The target is a WYL domain-containing protein from Clostridium.

Target sequence: MSNSGNILIDLSSHYKESLTQKIECIKTAINEQSLISFQYFYNKGEVDKIIEPYLLVFRWSSWYVLGYCLEREDFRLFKLNRLWSLICNKEYFDKRRVPEEKIEFDRYFSNEIKLTALFDVKVKYRLIEEYGIDSFTNLENGKLMFEIGFESSENLLSWVLSFGDSIEVIKPKEVCLELKRQAENILNKY

Starting minibinder: MRRRLRPPKPDEFWFELDGVLFVLIGARLTREAFFDPNMPAFAERTEAERQEVYEQYLEDLRER

Predicted structure:
């Protein structure tokens, strides 16, 4: 049985691939027209994937690869942060035409919660480390404007709370109200 | 390749490196980003290659 309580070890041992290393493998695979294989994590669990990679996208402080998923027989957008055990295969494919509707990238994010937040400059290093130097906008008042998408409100709230009072959520309003409710509950426990 | 798959939207910047298409959506890029050694898109790119993409970005901004 695996050591299920070692999530940091899993992140460090299987996920030690830097984002740069993943992008370099994917760039090579796109250029050579070779398949890539990986484990993909989503809210319901992990699944093995084999795709024909086509292009790289940066959006909402995250990197994605657009690829044709052989199992689904359709183009899908895969978030690199969820992509594990990446292997650049020596199996080759002939490029397909990519329909224009498959590169209308907003369609891949229709169910995500878009968070808009202001950050105190003291956590700038953390945003750069996790999302890159272009993940935020420097405002004239010294704050950092940040936008990111989440697939669930629970993950969003956990992430927001990890910044403590260094984050101010601007949108969506429902998140702001829930954060206030949780802050009140936390206060009442002490 | 290539004709573009579609025209870039106003909040998009499309560029190629070594035949690979990159699409940046919603990003406001400073010059610093193009020359950051930690920028994944430009890993192991020379300053000249980075300068070329940066100049393309500036030209795209002027045409918006």
């Amino acid at each position: 049985m695996s050591n299920s309580g070692n999530i940091l070890i899993d992140l460090s041992s299987h996920y030690k691939e830097s984002l740069t290393q993943k992008i370099e493998c994917i760039k090579t695979a796109i250029n050579e027209q070779s398949l890539i294989s990986f484990q993909y994590f989503y809210n319901k669990g992990e699944v093995d994937k084999i795709i024909e990679p086509y292009l790289l996208v940066f959006r909402w402080s995250s990197w994605y690869v657009l690829g044709y998923c052989l199992e689904r027989e359709d183009f899908r957008l895969f978030k690199l942060n969820r992509l594990w055990s990446l292997i650049c295969n020596k199996e080759y494919f002939d490029k397909r035409r990519v329909p224009e509707e498959k590169i209308e990238f907003d369609r891949y994010f229709s169910n995500e919660i878009k968070l808009t937040a202001l950050f105190d400059v003291k956590v700038k290093y953390r945003l750069i480390e996790e999302y890159g130097i272009d993940s935020f906008t420097n405002l004239e008042n010294g704050k950092l404007m940040f936008e990111i998408g989440f697939e669930s409100s629970e993950n969003l709230l956990s992430w927001v709370l990890s910044f403590g009072d260094s984050i101010e959520v601007i949108k969506p309003k429902e998140v702001c109200l829930e954060l206030k409710r949780q802050a009140e509950n936390i206060l009442n426990k002490y | 390749m290539r004709r573009r798959l579609r025209p870039p939207k106003p909040d998009e910047f499309w560029f190629e490196l070594d035949g690979v298409l990159f699409v940046l959506i919603g990003a406001r890029l400073t010059r610093e980003a193009f020359f950051d050694p930690n920028m994944p898109a430009f890993a192991e790119r020379t300053e000249a290659e980075r300068q070329e993409v940066y100049e393309q970005y500036l030209e795209d901004l002027r045409e918006r």

All structures and effects on binding described here are predicted by computation, and none has been measured.

## Mutant 1: M39N and E44H

Both swaps fall in binder loop positions. M39 only grazes the target's W63 and D134, and E44 has no lasting contact with the target.

The mutant outperforms the starting design in silico and becomes the running best. N39 makes no regular contact, while H44 rests against the target's E24. Removing a negative charge near that glutamate may help, although the effects of the two swaps cannot be separated.

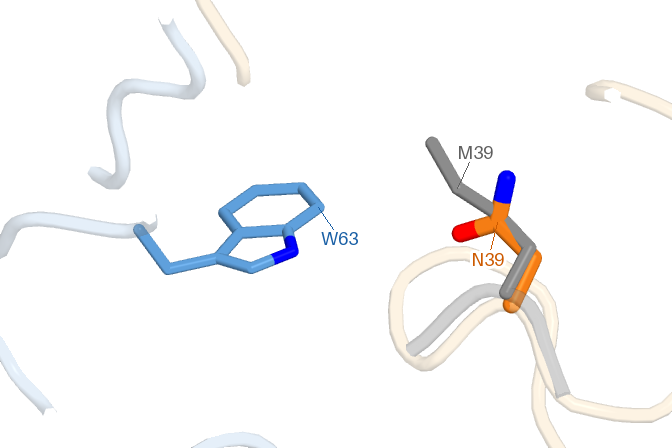
M39N near the target's W63, with the old binder laid onto the new pose; in close-ups the old side chain is gray, the new one orange and target residues blue. The close-ups each come from a single predicted structure, whose polar contacts are dashed; the description keeps to bonds found in a majority of the models.

## Mutant 2: R28D and E49Q

The binder's R28 lies in a loop and E49 in its second helix. Neither holds a contact with the target.

The modelled interface improves, and both swaps join the running best. The new residues do not engage the target either, but the binder's D18 gains a salt bridge to the target's K27. The benefit may be indirect, through a shift in pose or charge distribution.

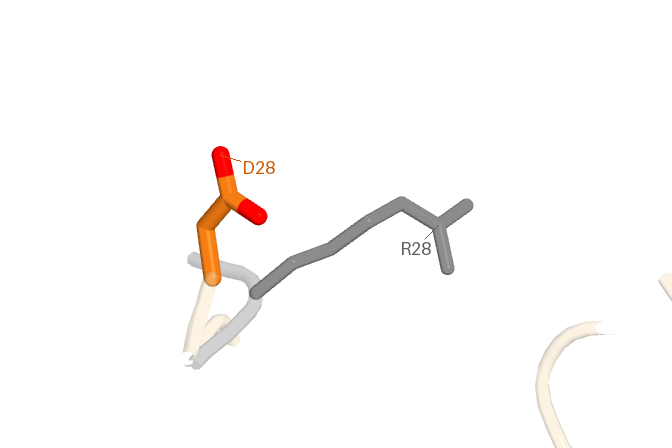
R28D, with the old binder laid onto the new pose and no target residue close enough to draw.

## Mutant 3: E12Q and A33L

E12, in the binder's first strand, brushes the target's F105. A33, in the first helix, lightly touches the target's D134.

This pair underperforms the running best in silico by a wide margin and is dropped. Q12 still brushes F105, and L33 reaches the target's F58. The binder's W14 and V23 add contacts with the target's I103 and V57, respectively, but its R6 loses a hydrogen bond to the I103 backbone. The larger leucine may shift the binder at a cost the added packing cannot repay, though E12Q could also be responsible.

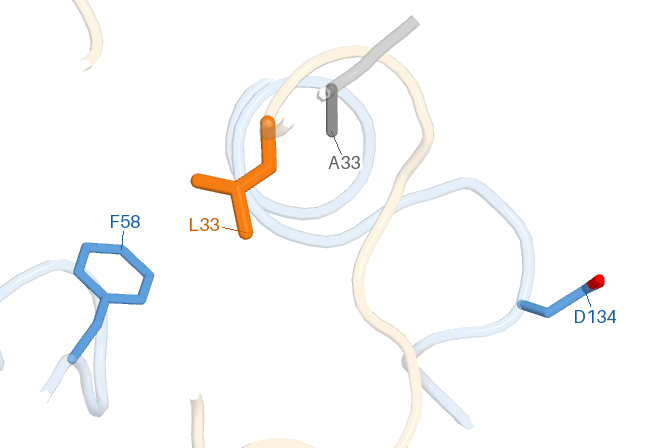
A33L with the target's F58 and D134.

## Mutant 4: K9G and T30I

Of these two binder loop residues, K9 forms a salt bridge with the target's E104, while T30 has no stable contact.

The modelled interface deteriorates sharply, so the running best stands. Neither G9 nor I30 engages the target, and the binder's P40 comes off the target's W63. Glycine removes a charge pair and probably loosens the loop, which is a plausible cause, but T30I may contribute.

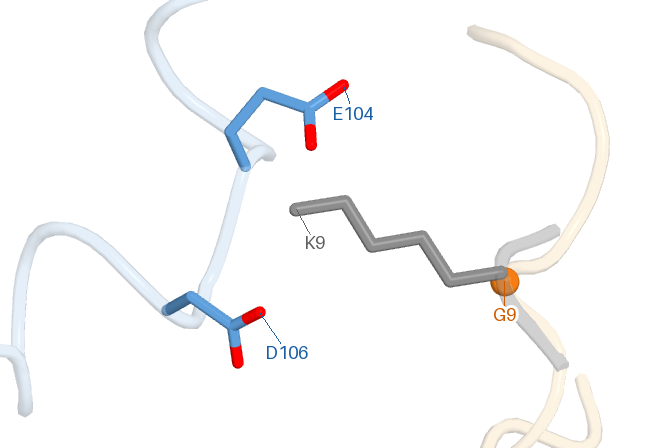
K9G with the target's E104 and D106.

## Mutant 5: L21M

L21 belongs to the binder's second strand, where its backbone hydrogen-bonds to that of the target's L56.

In silico, the mutant underperforms the running best and is set aside. M21 keeps the backbone bond, so the contacts do not explain the decline. A branched side chain may suit this spot beside the target's L55 better than the more flexible methionine.

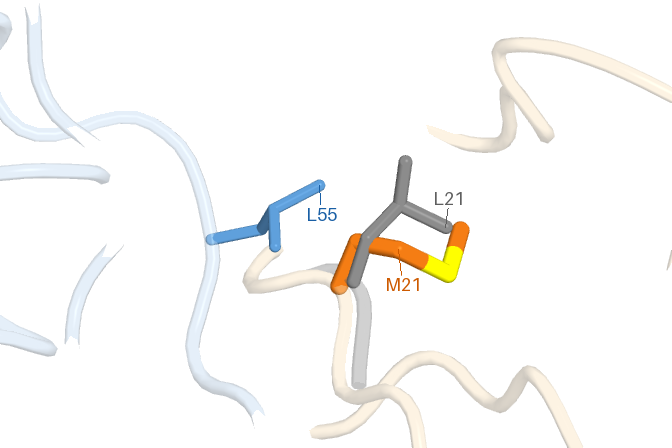
L21M with the target's L55.

## Mutant 6: V20T and L24P

Both positions are in the binder's second strand. V20 nestles against the target's K27 and I30, and L24 against its F58 and W63.

The mutant underperforms severely in silico and is discarded. It cannot be placed on the target with confidence, so its contacts are unknown. Proline lacks an amide hydrogen and fits poorly in a strand, so it probably distorts the segment that pairs with the target. Threonine also brings a hydroxyl to a largely nonpolar contact, and either swap could do harm.

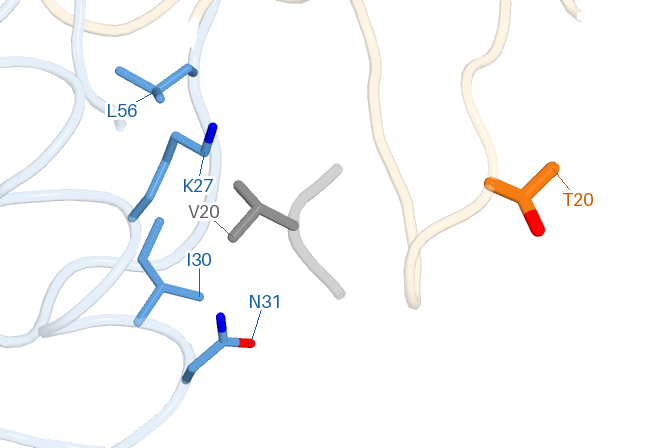
V20T laid onto the earlier design's pose, with the target's K27, I30, N31 and L56.

## Mutant 7: L21I and P40D

The binder's L21 pairs through its backbone with the target's L56. Its loop residue P40 lies against the target's L19, T20, I23 and W63.

The modelled interface is essentially unchanged, and the running best is retained. I21 preserves the backbone bond and touches the target's L55. D40 sits by the target's F58, the binder's A41 moves from W63 to F58, and its H44 meets the target's T20. Isoleucine appears to suit the strand and the loop seems able to resettle, although opposing effects could be cancelling.

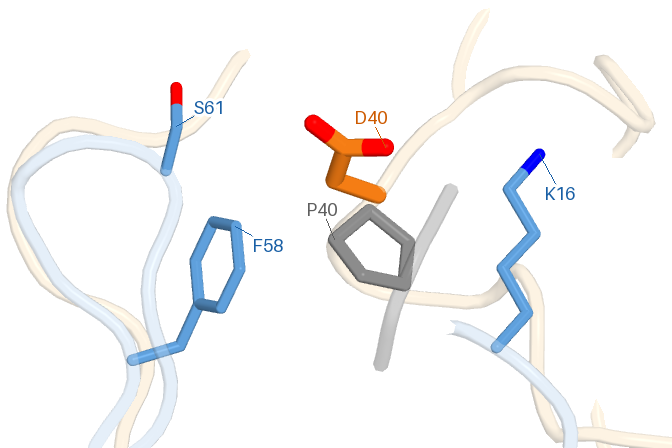
P40D with the target's K16, F58 and S61, the old binder laid onto the new pose.

## Mutant 8: D18Q and L21T

D18, in a binder loop, leans on the target's K27, forms a salt bridge with it and hydrogen-bonds through its backbone to the target's N31. L21 provides the strand bond to the target's L56.

Here the modelled interface deteriorates greatly, and neither swap is kept. Q18 retains the N31 bond but loses K27, while T21 keeps the L56 bond and touches L55. The binder's P40 also leaves the target's T20 and W63. The lost charge pair and the more polar residue at 21 are both reasonable explanations.

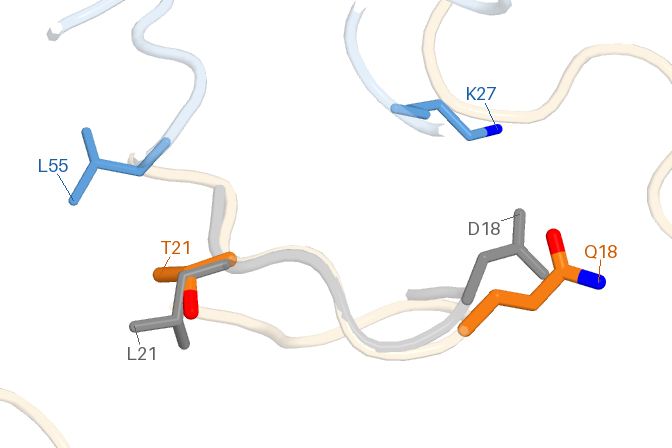
L21T and D18Q with the target's K27 and L55.

## Mutant 9: R6Q

R6 sits in the binder's N-terminal loop. It lies along the target's E100 and I103, hydrogen-bonds to the I103 backbone and forms a salt bridge with E104.

This single swap underperforms heavily in silico and is rejected. Q6 holds none of those contacts. The binder's W14 gains the target's I103 and F105, and its V23 gains V57, without making up the loss. Arginine's length and positive charge appear to anchor the loop to this acidic patch in a way that shorter, neutral glutamine cannot.

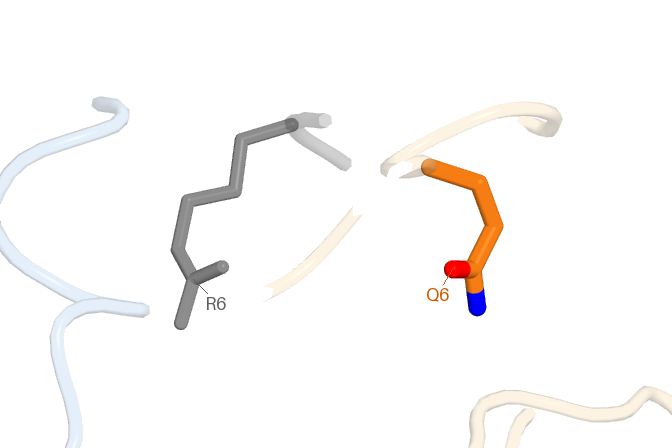
R6Q, with the old binder laid onto the new pose and no target residue near enough to draw.

## Mutant 10: D18N and I25G

The binder's D18 engages the target's K27 and N31. I25, in the second strand, fits against the target's V57, R59 and F105 and shares a backbone hydrogen bond with F58.

A large deterioration of the modelled interface follows, leaving the running best in place. N18 only skims N31, and G25 keeps the backbone bond but loses the side-chain packing. A new salt bridge from the binder's D11 to the target's R59 does not rescue the mutant. Glycine probably leaves a gap and makes the strand less stable, while neutralizing D18 may add to the cost.

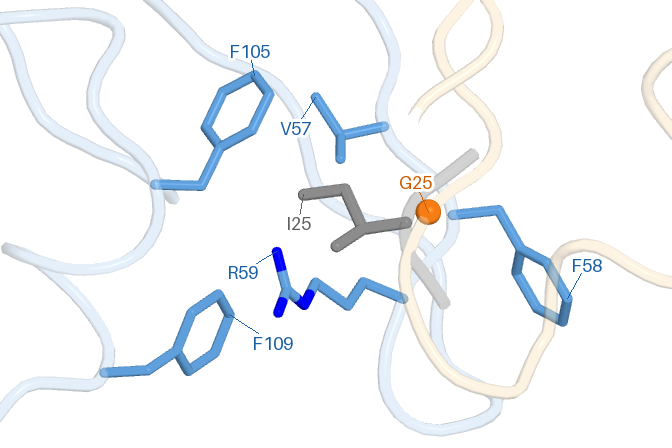
I25G with the target's V57, F58, R59, F105 and F109.

## Mutant 11: L5F and K9G

In the binder's N-terminal loop, L5 touches the target's V98 and I103, and K9 pairs with its E104.

The mutant underperforms in silico and is not carried forward. F5 keeps both contacts and adds the target's L55, whereas G9 again forfeits the salt bridge. Both mutants containing K9G fare worse, which suggests that the lysine matters, though it is never swapped alone.

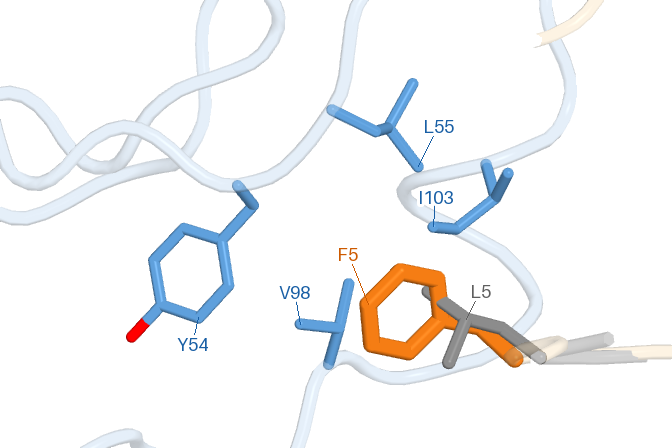
L5F with the target's Y54, L55, V98 and I103.

## Mutant 12: R45M

R45 is a binder loop residue with no persistent target contact in the running best. In the starting design it lies near the like-charged K27 of the target.

With this swap the modelled interface improves, giving a new running best. M45 makes no lasting contact itself. The binder's W14 now meets the target's F105 and its V23 meets L55 and V57, while its P40 leaves the target's L19, T20 and I23. Removing the positive charge may ease repulsion or let the loop resettle, so the gain looks indirect.

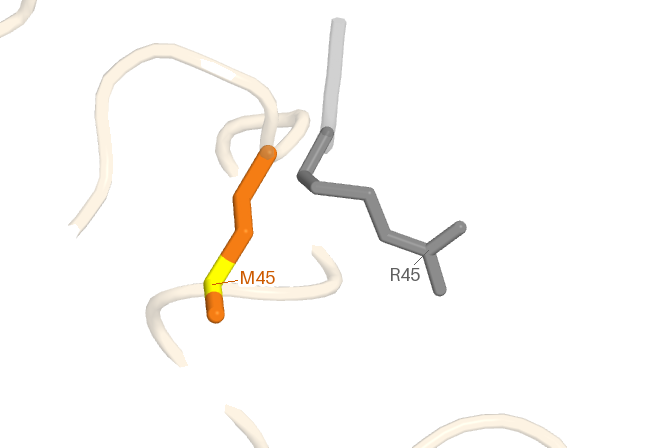
R45M, with the old binder laid onto the new pose and no target residue within drawing range.

## Mutant 13: P37Y and A41L

These swaps enlarge two binder loop residues. P37 just reaches the target's K16, and A41 rests on its F58.

Against the running best, the mutant underperforms in silico and is dropped. Y37 finds no partner, and L41 touches both F58 and W63 of the target. The binder's P40, however, loses its F58 contact and its backbone hydrogen bond to W63. Leucine may crowd out its neighbour, or the loop may change shape without P37.

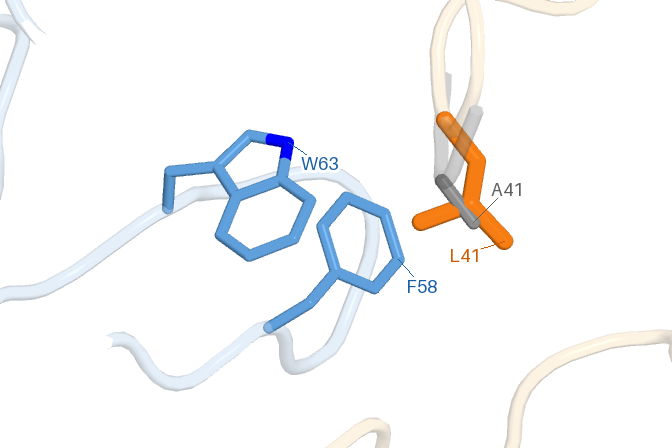
A41L with the target's F58 and W63.

## Mutant 14: A43G

The binder's A43, also in a loop, sits against the target's K16.

The mutant performs about level with the running best in silico and is not adopted. G43 gives up the contact, which suggests that this methyl group contributes little.

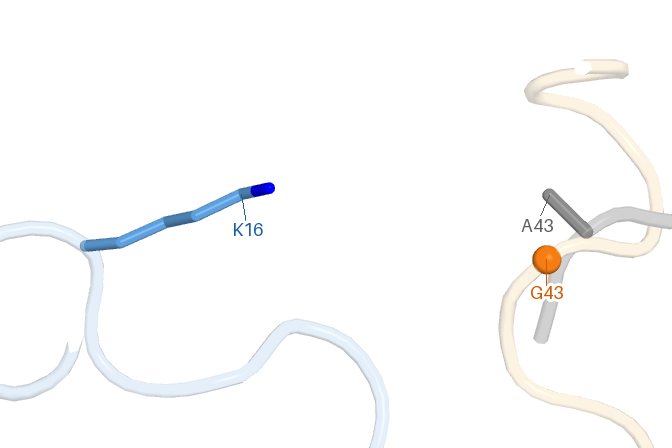
A43G with the target's K16.

## Mutant 15: L5N and P40R

The binder's L5 touches the target's I103. P40 rests on the target's F58 and hydrogen-bonds through its backbone to W63.

The modelled interface shows no real change, so the running best stays. N5 trades its nonpolar contact for a hydrogen bond to the target's V98 backbone. R40 keeps the proline's interactions, extends to the target's E130 and Y131, and hydrogen-bonds to the backbones of S61 and E130. These added bonds may merely offset the cost of taking polar groups out of water, or the swaps may cancel.

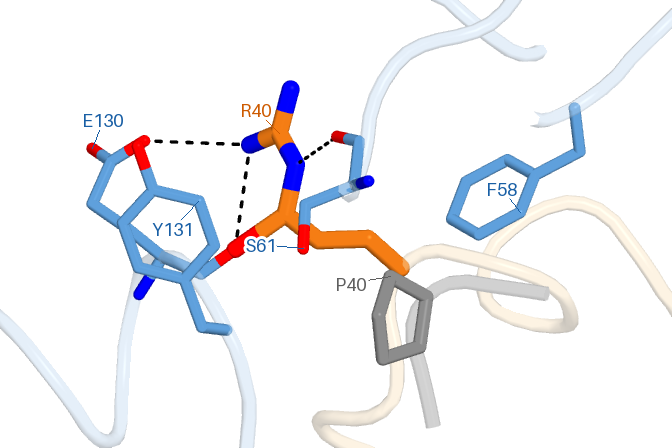
P40R with the target's F58, S61, E130 and Y131.

## The resulting design

The best design overall is mutant 12, which carries R28D, M39N, E44H, R45M and E49Q. It far outperforms the starting design in silico, and its interface is predicted with confidence. Of the swapped residues, only H44 steadily touches the target, now at T20, I23 and W63.

Final sequence: MRRRLRPPKPDEFWFELDGVLFVLIGADLTREAFFDPNNPAFAHMTEAQRQEVYEQYLEDLRER

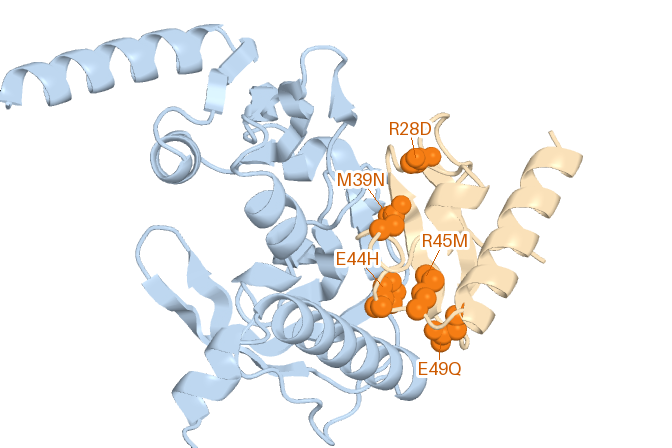
The final complex, with the target pale blue, the binder pale orange and side chains that differ from the start as orange spheres.

## What this target wants from a binder

The predictions favor an intact binder strand whose backbone pairs with the target's L56 and F58 through positions 21, 23 and 25. Its side chains are best kept hydrophobic: V20 and F22 toward the target's K27, V23 and I25 toward V57 and F105, and L24 against F58 and W63. Position 21 does best with leucine or, apparently, isoleucine, and less well with methionine. Mutants that put proline, glycine or threonine in this strand all fare badly, though each carries a second swap.

Around the strand, the predictions favor complementary charges. The binder's R6, facing the target's E100, I103 and E104, has the clearest support, while K9 opposite E104 and D18 opposite K27 are supported by paired swaps. Methionine is preferred to arginine at binder position 45, and positions 5, 40 and 43 seem tolerant. Extra bulk at 33, 37 or 41 appears only in mutants that lose ground, so new contacts are best avoided when they displace existing ones.